# Tuning a minibinder against an HPt domain

The target is an HPt domain-containing protein from Pseudomonadota.

Target sequence: MSAGMEKSATVMALCERHLSIDIRERELHGLLGDLESTLADRHRWFDLTRVQRRALAAAQSFHDLEDELEQLGRESAQLVYALSNTDAFSMSDVISKLEVVLRVIDPDDYPDAYAVFERAVAELKTVSE

Starting binder: MKYGNVFYFSNDNIELIVDKDKKSITITDKDTGSQLIIFVEGDNLYIKFRKKGEKEFQEMKLR

The predicted pose of the binder on its target:
Amino acid sequence: MSAGMEKSATVMALCERHLSIDIRERELHGLLGDLESTLADRHRWFDLTRVQRRALAAAQSFHDLEDELEQLGRESAQLVYALSNTDAFSMSDVISKLEVVLRVIDPDDYPDAYAVFERAVAELKTVSE
Amino acid sequence: MKYGNVFYFSNDNIELIVDKDKKSITITDKDTGSQLIIFVEGDNLYIKFRKKGEKEFQEMKLR
Repeated sequence: MSAGMEKSATVMALCERHLSIDIRERELHGLLGDLESTLADRHRWFDLTRVQRRALAAAQSFHDLEDELEQLGRESAQLVYALSNTDAFSMSDVISKLEVVLRVIDPDDYPDAYAVFERAVAELKTVSE
Repeated sequence: MKYGNVFYFSNDNIELIVDKDKKSITITDKDTGSQLIIFVEGDNLYIKFRKKGEKEFQEMKLR
């Protein structure tokens, strides 16, 4: 019955993709900030309406990267959902899931608890190796 | 500190509650009230947290 399934996801594969997305998202935010500065200097970017921004030929790279960021955000959310439905068979799998949780929560929502949780996960990782 | 089936720790920054009856561990951030909750439901282990930019808590099955 599973002949049509080409691949099964593992916790490690999902977590590795999530990290890869996280790294790319951080890079895209930097690139978008740089492009916005250029667009502000040359095209009065912050004075334009949303329609005017979308029509501006000089903003093509900005829109392409913004579209990529949006698509990555959707995939990141799907990965978090998929992790809840993928069995962990080792402590390494559980630790990898916890590292995803650390990446998706906001330190500003957990200003005191974040560091405690982050340290606990790091110590678990050390003891488990 | 223990009191019955509950272990309780609190300082200025966090509150930690381990509740054997609820089969849960709750870490509460005292500055914001946000929580990280690890709990057992059925035969499974879960963590409950809030993603960046979201108001609703979500769950991830750990094991």

All structures and effects on binding described here were computed, not measured in an experiment.

## The flanks of the binder's sheet

The first variant combined I14F, I27Y and L62V. In the binder, I14 lay against target D112 and A113, I27 grazed A113, and L62 rested on target K97 and L98. With these in place, the binder was predicted to fall far below the starting design, which remained the baseline. No reliable bound structure emerged. Two new aromatic rings near A113 may have been too bulky, though the shorter residue at 62 could also have contributed.

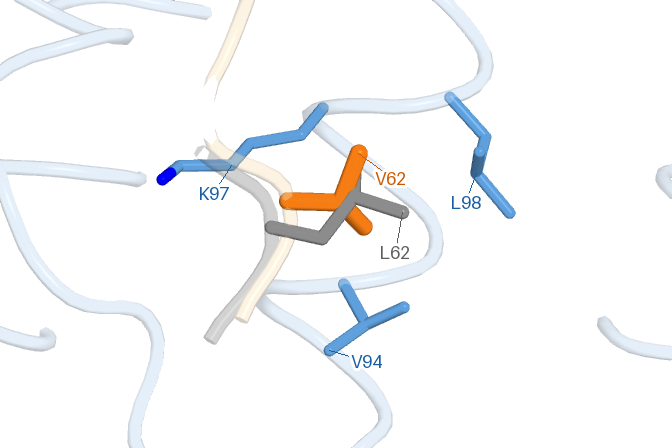
L62V beside target V94, K97 and L98, with the old side chain gray, the new one orange and target residues blue. Dashes in these pictures mark polar contacts in a single prediction; the text counts only contacts that most of the models share.

Next came Q58I and E59F on strand 6, where the original residues only brushed target V80 and S84, respectively. Judged against the baseline, the pair diminished predicted binding and was dropped. I58 still hardly reached V80, while F59 formed a backbone hydrogen bond to S84. The contacts did not explain the loss.

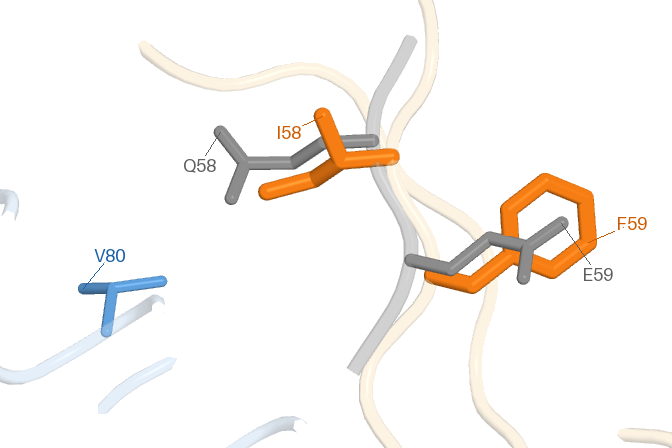
Q58I and E59F, shown with target V80.

## The hydrophobic center

I14V, L36I and F49W were tried together. Besides I14's contacts with target D112 and A113, L36 sat on target Y110 and F117, and F49 covered V101, V104 and I105. Predicted binding improved, and this became the baseline. V14 moved onto target V116, I36 added I105, and W49 kept the same partners with a larger ring. Binder I27 also settled against A113, V116 and F117, although a few contacts with the target's D109–P111 stretch were lost. Better hydrophobic fit was a plausible cause, but no single substitution could be credited.

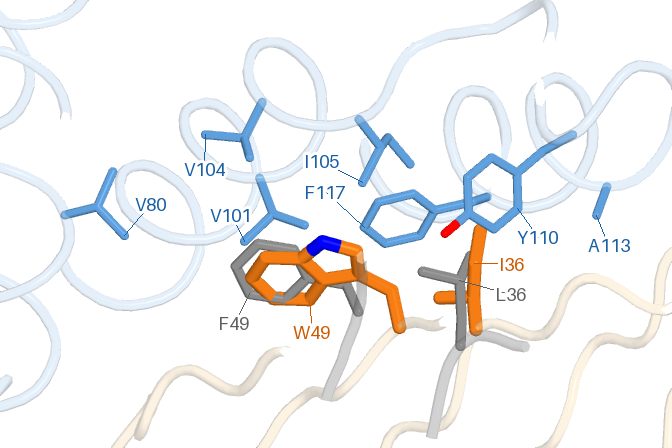
F49W and L36I among target V80, V101, V104, I105, Y110, A113 and F117.

The following variant carried V14Y, I27W, I47L and K61S. V14 and I27 shared target V116, I47 touched V101 and F117, and K61 hydrogen-bonded through backbone to S84 and K97. It underperformed the baseline by a wide predicted margin, with no trustworthy pose. Large aromatics at 14 and 27 had again come together, suggesting limited room against that target helix.

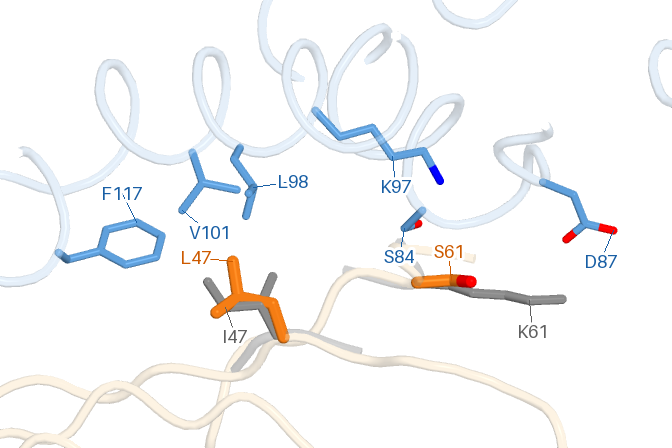
K61S and I47L with target S84, D87, K97, L98, V101 and F117.

D31E and I36V altered an acid close to target D112 and the isoleucine touching I105, Y110 and F117. Relative to the baseline, they weakened modelled binding and were discarded. E31 reached target P111 but stayed near D112's negative charge, and V36 lost I105. Removing a carbon from the hydrophobic center may have cost useful packing.

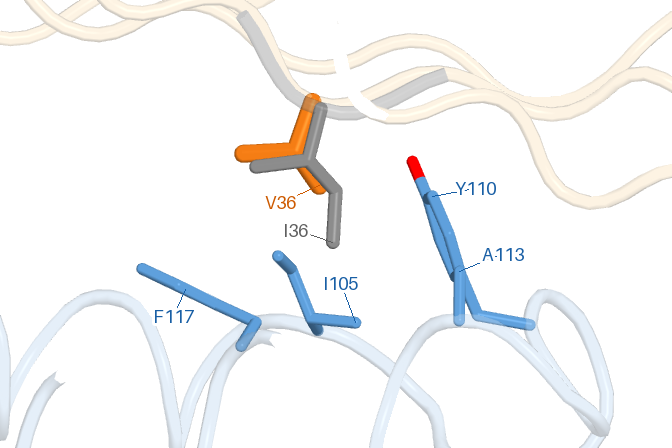
I36V with target I105, Y110, A113 and F117.

## Around the target's D109–D112 loop

I27F, D29I and S34T came next. I27 lay on the target's A113–F117 helix, D29 nestled against Y110 through A113 and hydrogen-bonded to the backbone of D112 and A113, and S34 bonded to the backbone of D109. Predicted binding suffered badly, and no convincing complex formed. Isoleucine cannot accept hydrogen bonds as aspartate does, which offered one explanation.

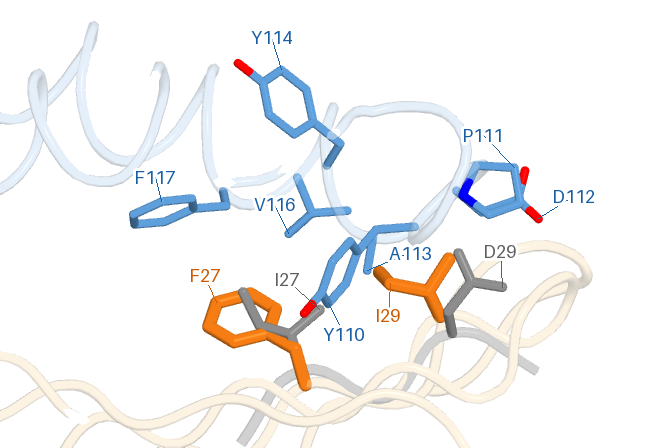
D29I and I27F, overlaid on the earlier pose, with target Y110 through Y114, V116 and F117.

Another variant made Q35T, K51N and M60Q. Q35 skimmed target Y110, K51 contacted Y110 and formed a salt bridge with D109, and M60 spanned V80, L83, S84, K97 and V101. This binder was predicted to trail the baseline severely, and its placement was uncertain. A polar amide probably suited M60's largely greasy pocket poorly, though the effect was not isolated.

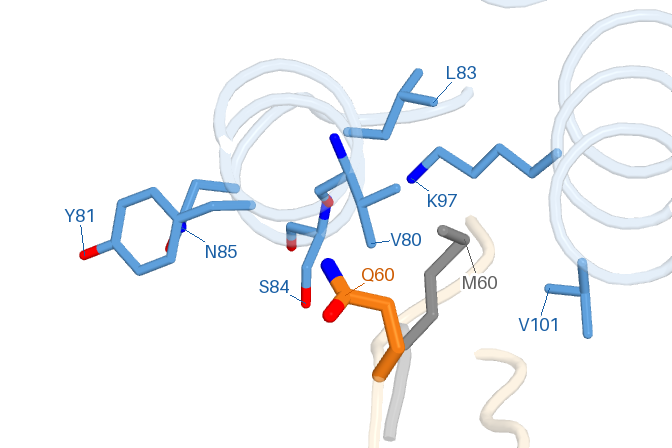
M60Q, overlaid on the earlier pose, with target V80, Y81, L83, S84, N85, K97 and V101.

V14I and W49F restored starting residues, alongside K51Y. The outgoing side chains touched target V116, the V101/V104/I105 patch, and D109 and Y110, respectively. Against the baseline, the set sharply reduced predicted binding and gave no dependable pose. Since I14 and F49 had allowed a complex at the start, either the tyrosine or the changed context may have been responsible.

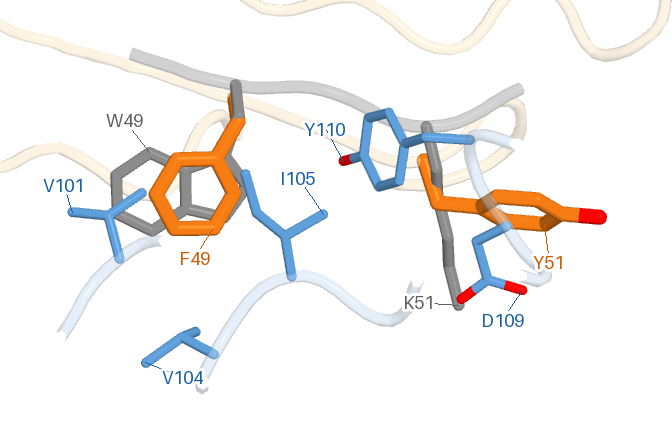
W49F and K51Y with target V101, V104, I105, D109 and Y110.

N13Y, D29V, S34L and W49V replaced N13 against target D112, the two side chains bonding to the target's backbone, and the tryptophan over V101, V104 and I105. Computed binding dropped steeply, leaving no credible arrangement. The variant gave up both polar anchoring and a broad hydrophobic surface, and either loss might have sufficed.

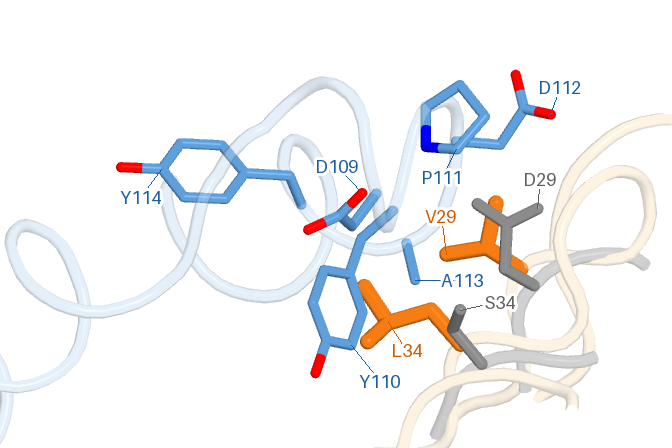
D29V and S34L, overlaid on the earlier pose, with target D109 through Y114.

D29N, Q35K and W49F revisited the aspartate bonded to target D112 and A113, the glutamine grazing Y110, and the tryptophan on the hydrophobic patch. With them, the binder was expected to perform far below the baseline, and no pose could be trusted. Asparagine has aspartate's shape but lacks the charge that favors backbone NH groups at the start of a helix. That may have mattered, as may the smaller ring at 49.

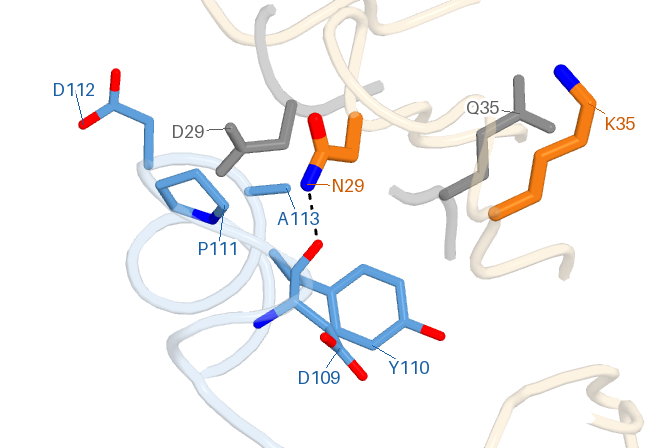
D29N and Q35K with target D109 through A113.

## The binder's 29–34 turn and its neighbors

L16I and D31S changed a leucine with no consistent target contact and the aspartate near target D112. Compared with the baseline, they conferred better predicted binding and were carried forward. I16 lightly touched target V116, and S31 lightly touched P111 and D112. With so little new contact, relief of charge repulsion seemed a reasonable explanation, although L16I could have helped too.

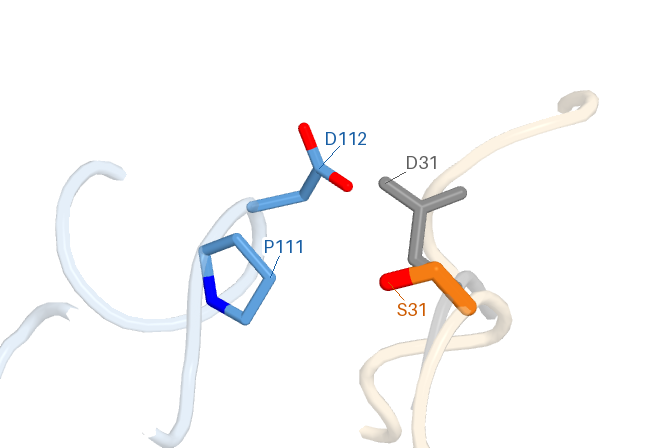
D31S beside target P111 and D112.

V14A and D29I trimmed the valine now touching target D112 and V116 and replaced the aspartate bonded to the target's backbone. Predicted binding suffered greatly, with no well-defined complex. Removing an acid near D112 did not pay off here, perhaps because D29, unlike D31, had hydrogen bonds to lose.

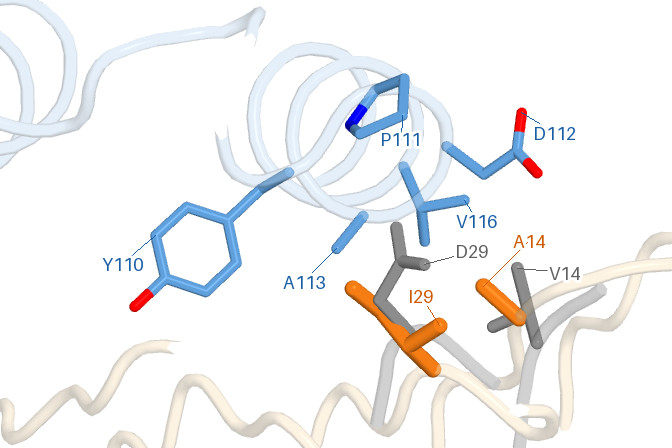
D29I and V14A with target Y110 through A113 and V116.

D29L and S34R swapped out the residues hydrogen-bonded to the backbone of target D112 and A113, and of D109. The resulting binder lagged far behind the baseline in the prediction and could not be placed reliably. Any attraction between arginine and the acidic loop apparently failed to offset the added bulk or missing bonds.

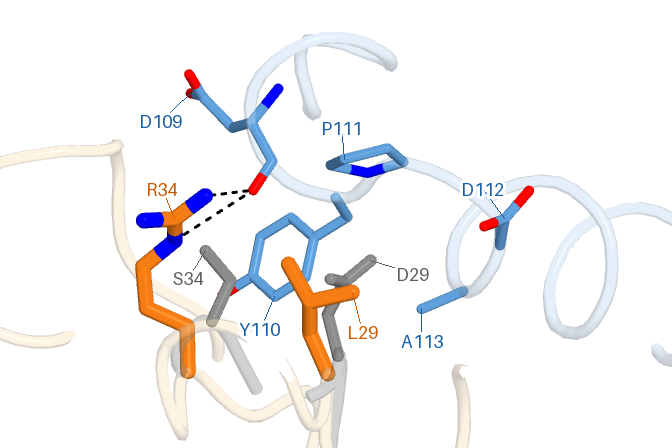
D29L and S34R with target D109 through A113.

## The binder's C-terminus and loops

S31N, T32V and L62N were then combined. S31 brushed target P111 and D112, T32 rested on P111, and L62 lay against K97 and L98. Judged against the baseline, they greatly diminished modelled binding, and no secure pose was found. Asparagine was probably a poor partner for L98 and the aliphatic stem of K97, though the turn substitutions could also have hurt.

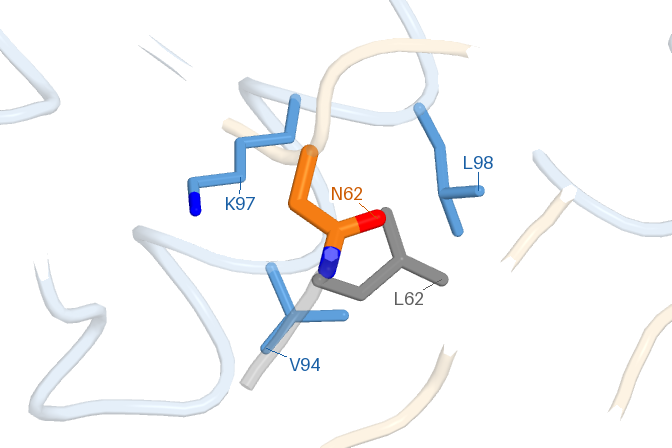
L62N, overlaid on the earlier pose, with target V94, K97 and L98.

N13P, R50G, L62F and R63N altered residues touching target D112, Y110, K97 and L98, and V94, respectively. Predicted binding fell heavily. P13 and G50 retained their contacts and F62 added target A88 and V94, but N63 left V94 and barely reached D87, while binder K51 lost Y110. Glycine in a strand may have loosened that region, and the extra contacts at 62 did not rescue the variant.

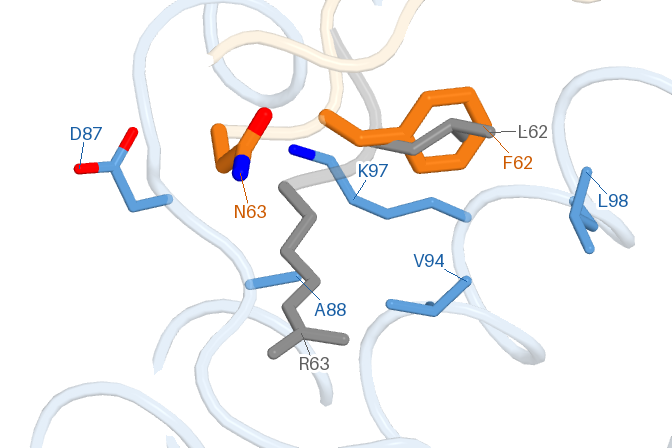
L62F and R63N with target D87, A88, V94, K97 and L98.

D29H, Q35T, E59Q and L62F replaced the aspartate bonded to target D112 and A113, residues skimming Y110 and S84, and the leucine on K97 and L98. This binder was predicted to underperform the baseline drastically, without a believable pose. Histidine probably could not reproduce D29's compact bonding geometry, but the other substitutions left the cause open.

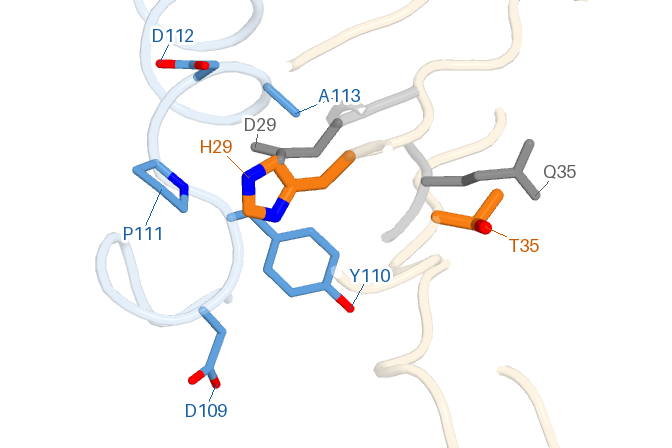
D29H and Q35T with target D109 through A113.

D29V was also paired with K61Y. D29 held the target's Y110–A113 segment, while K61 lay on S84 and made backbone hydrogen bonds to S84 and K97. Relative to the baseline, expected binding was much weaker. V29 lost its hydrogen bonds and barely touched A113, and Y61 traded S84 for D87. Binder N13 gained a bond to D112, but V14 and I27 lost V116 and T32 lost P111. This pattern suggested that D29 helped seat that whole side of the binder.

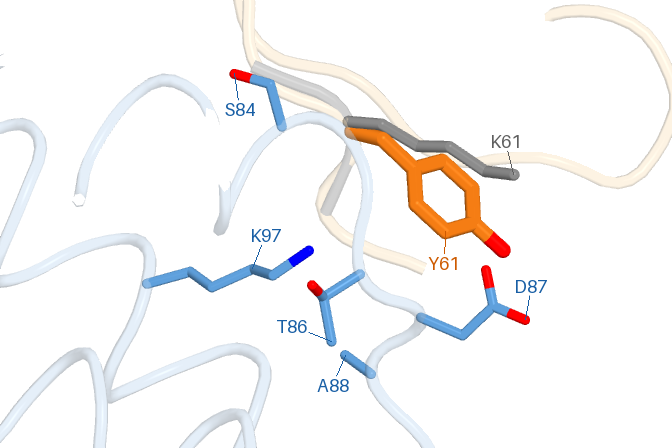
K61Y with target S84, T86, D87, A88 and K97.

G33D, S34A, K51P and R63M came as a set. G33 had no lasting target contact, S34 bonded to target D109 and touched Y110, K51 met Y110 and formed a salt bridge with D109, and R63 lay on V94. Predicted binding improved, and all four were kept. D33 stayed off the target, A34 retained Y110, P51 rested on D109 and M63 on V94. Binder Q35 regained a backbone bond to Y110 and K52 reached D109, while I27 lost its packing. Proline may have stiffened the loop, and methionine may have suited V94, but the contacts alone did not explain the gain.

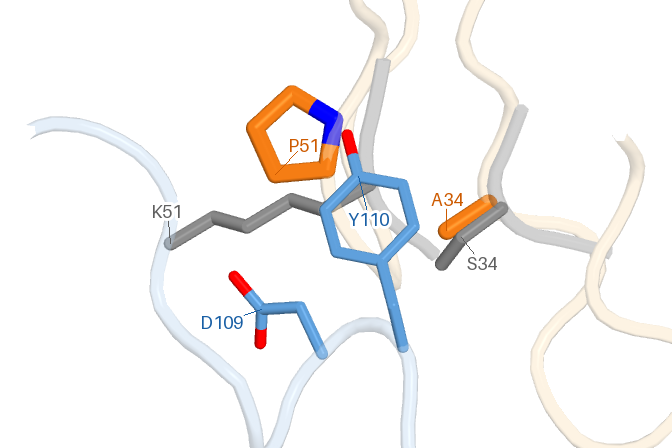
K51P and S34A with target D109 and Y110.

## The interface as a whole

That variant was the best overall, with a confidently modelled interface and far better predicted binding than the start.

Final binder: MKYGNVFYFSNDNVEIIVDKDKKSITITDKSTDAQIIIFVEGDNLYIKWRPKGEKEFQEMKLM

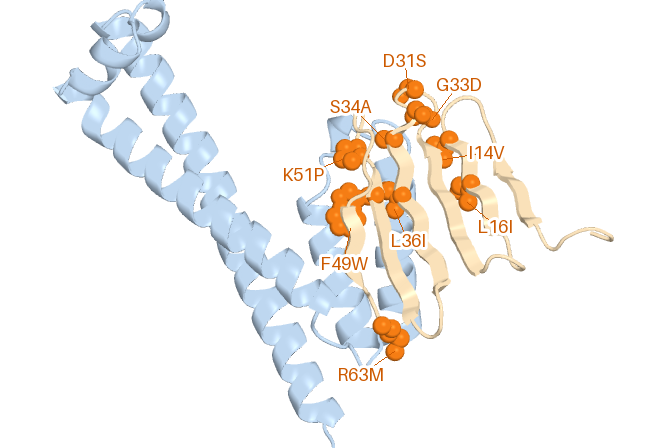
The final complex, with the target pale blue, the binder pale orange and side chains that differ from the start as orange spheres.

Because substitutions came in groups, the preferences at individual positions were inferences. The predictions favored a hydrophobic face, with binder I36, I47 and W49 covering target V101, V104, I105, Y110 and F117. M60, L62 and M63 extended it across target V80, L83, V94, K97 and L98, supported by K61's backbone bonds and its salt bridge to target D87.

At the target's acidic loop, they favored D29 for its backbone hydrogen bonds, since every variant replacing it fared far worse. Nearby they favored small, neutral residues at binder positions 31 and 34, and valine at 14. The S34 hydrogen bond and the K51 salt bridge were dispensable, at least in the combination that introduced alanine and proline.

The predictions argued against aromatics at binder positions 14 and 27, larger residues at 34, shrinking 36 or 49, and polar residues at 60 or 62.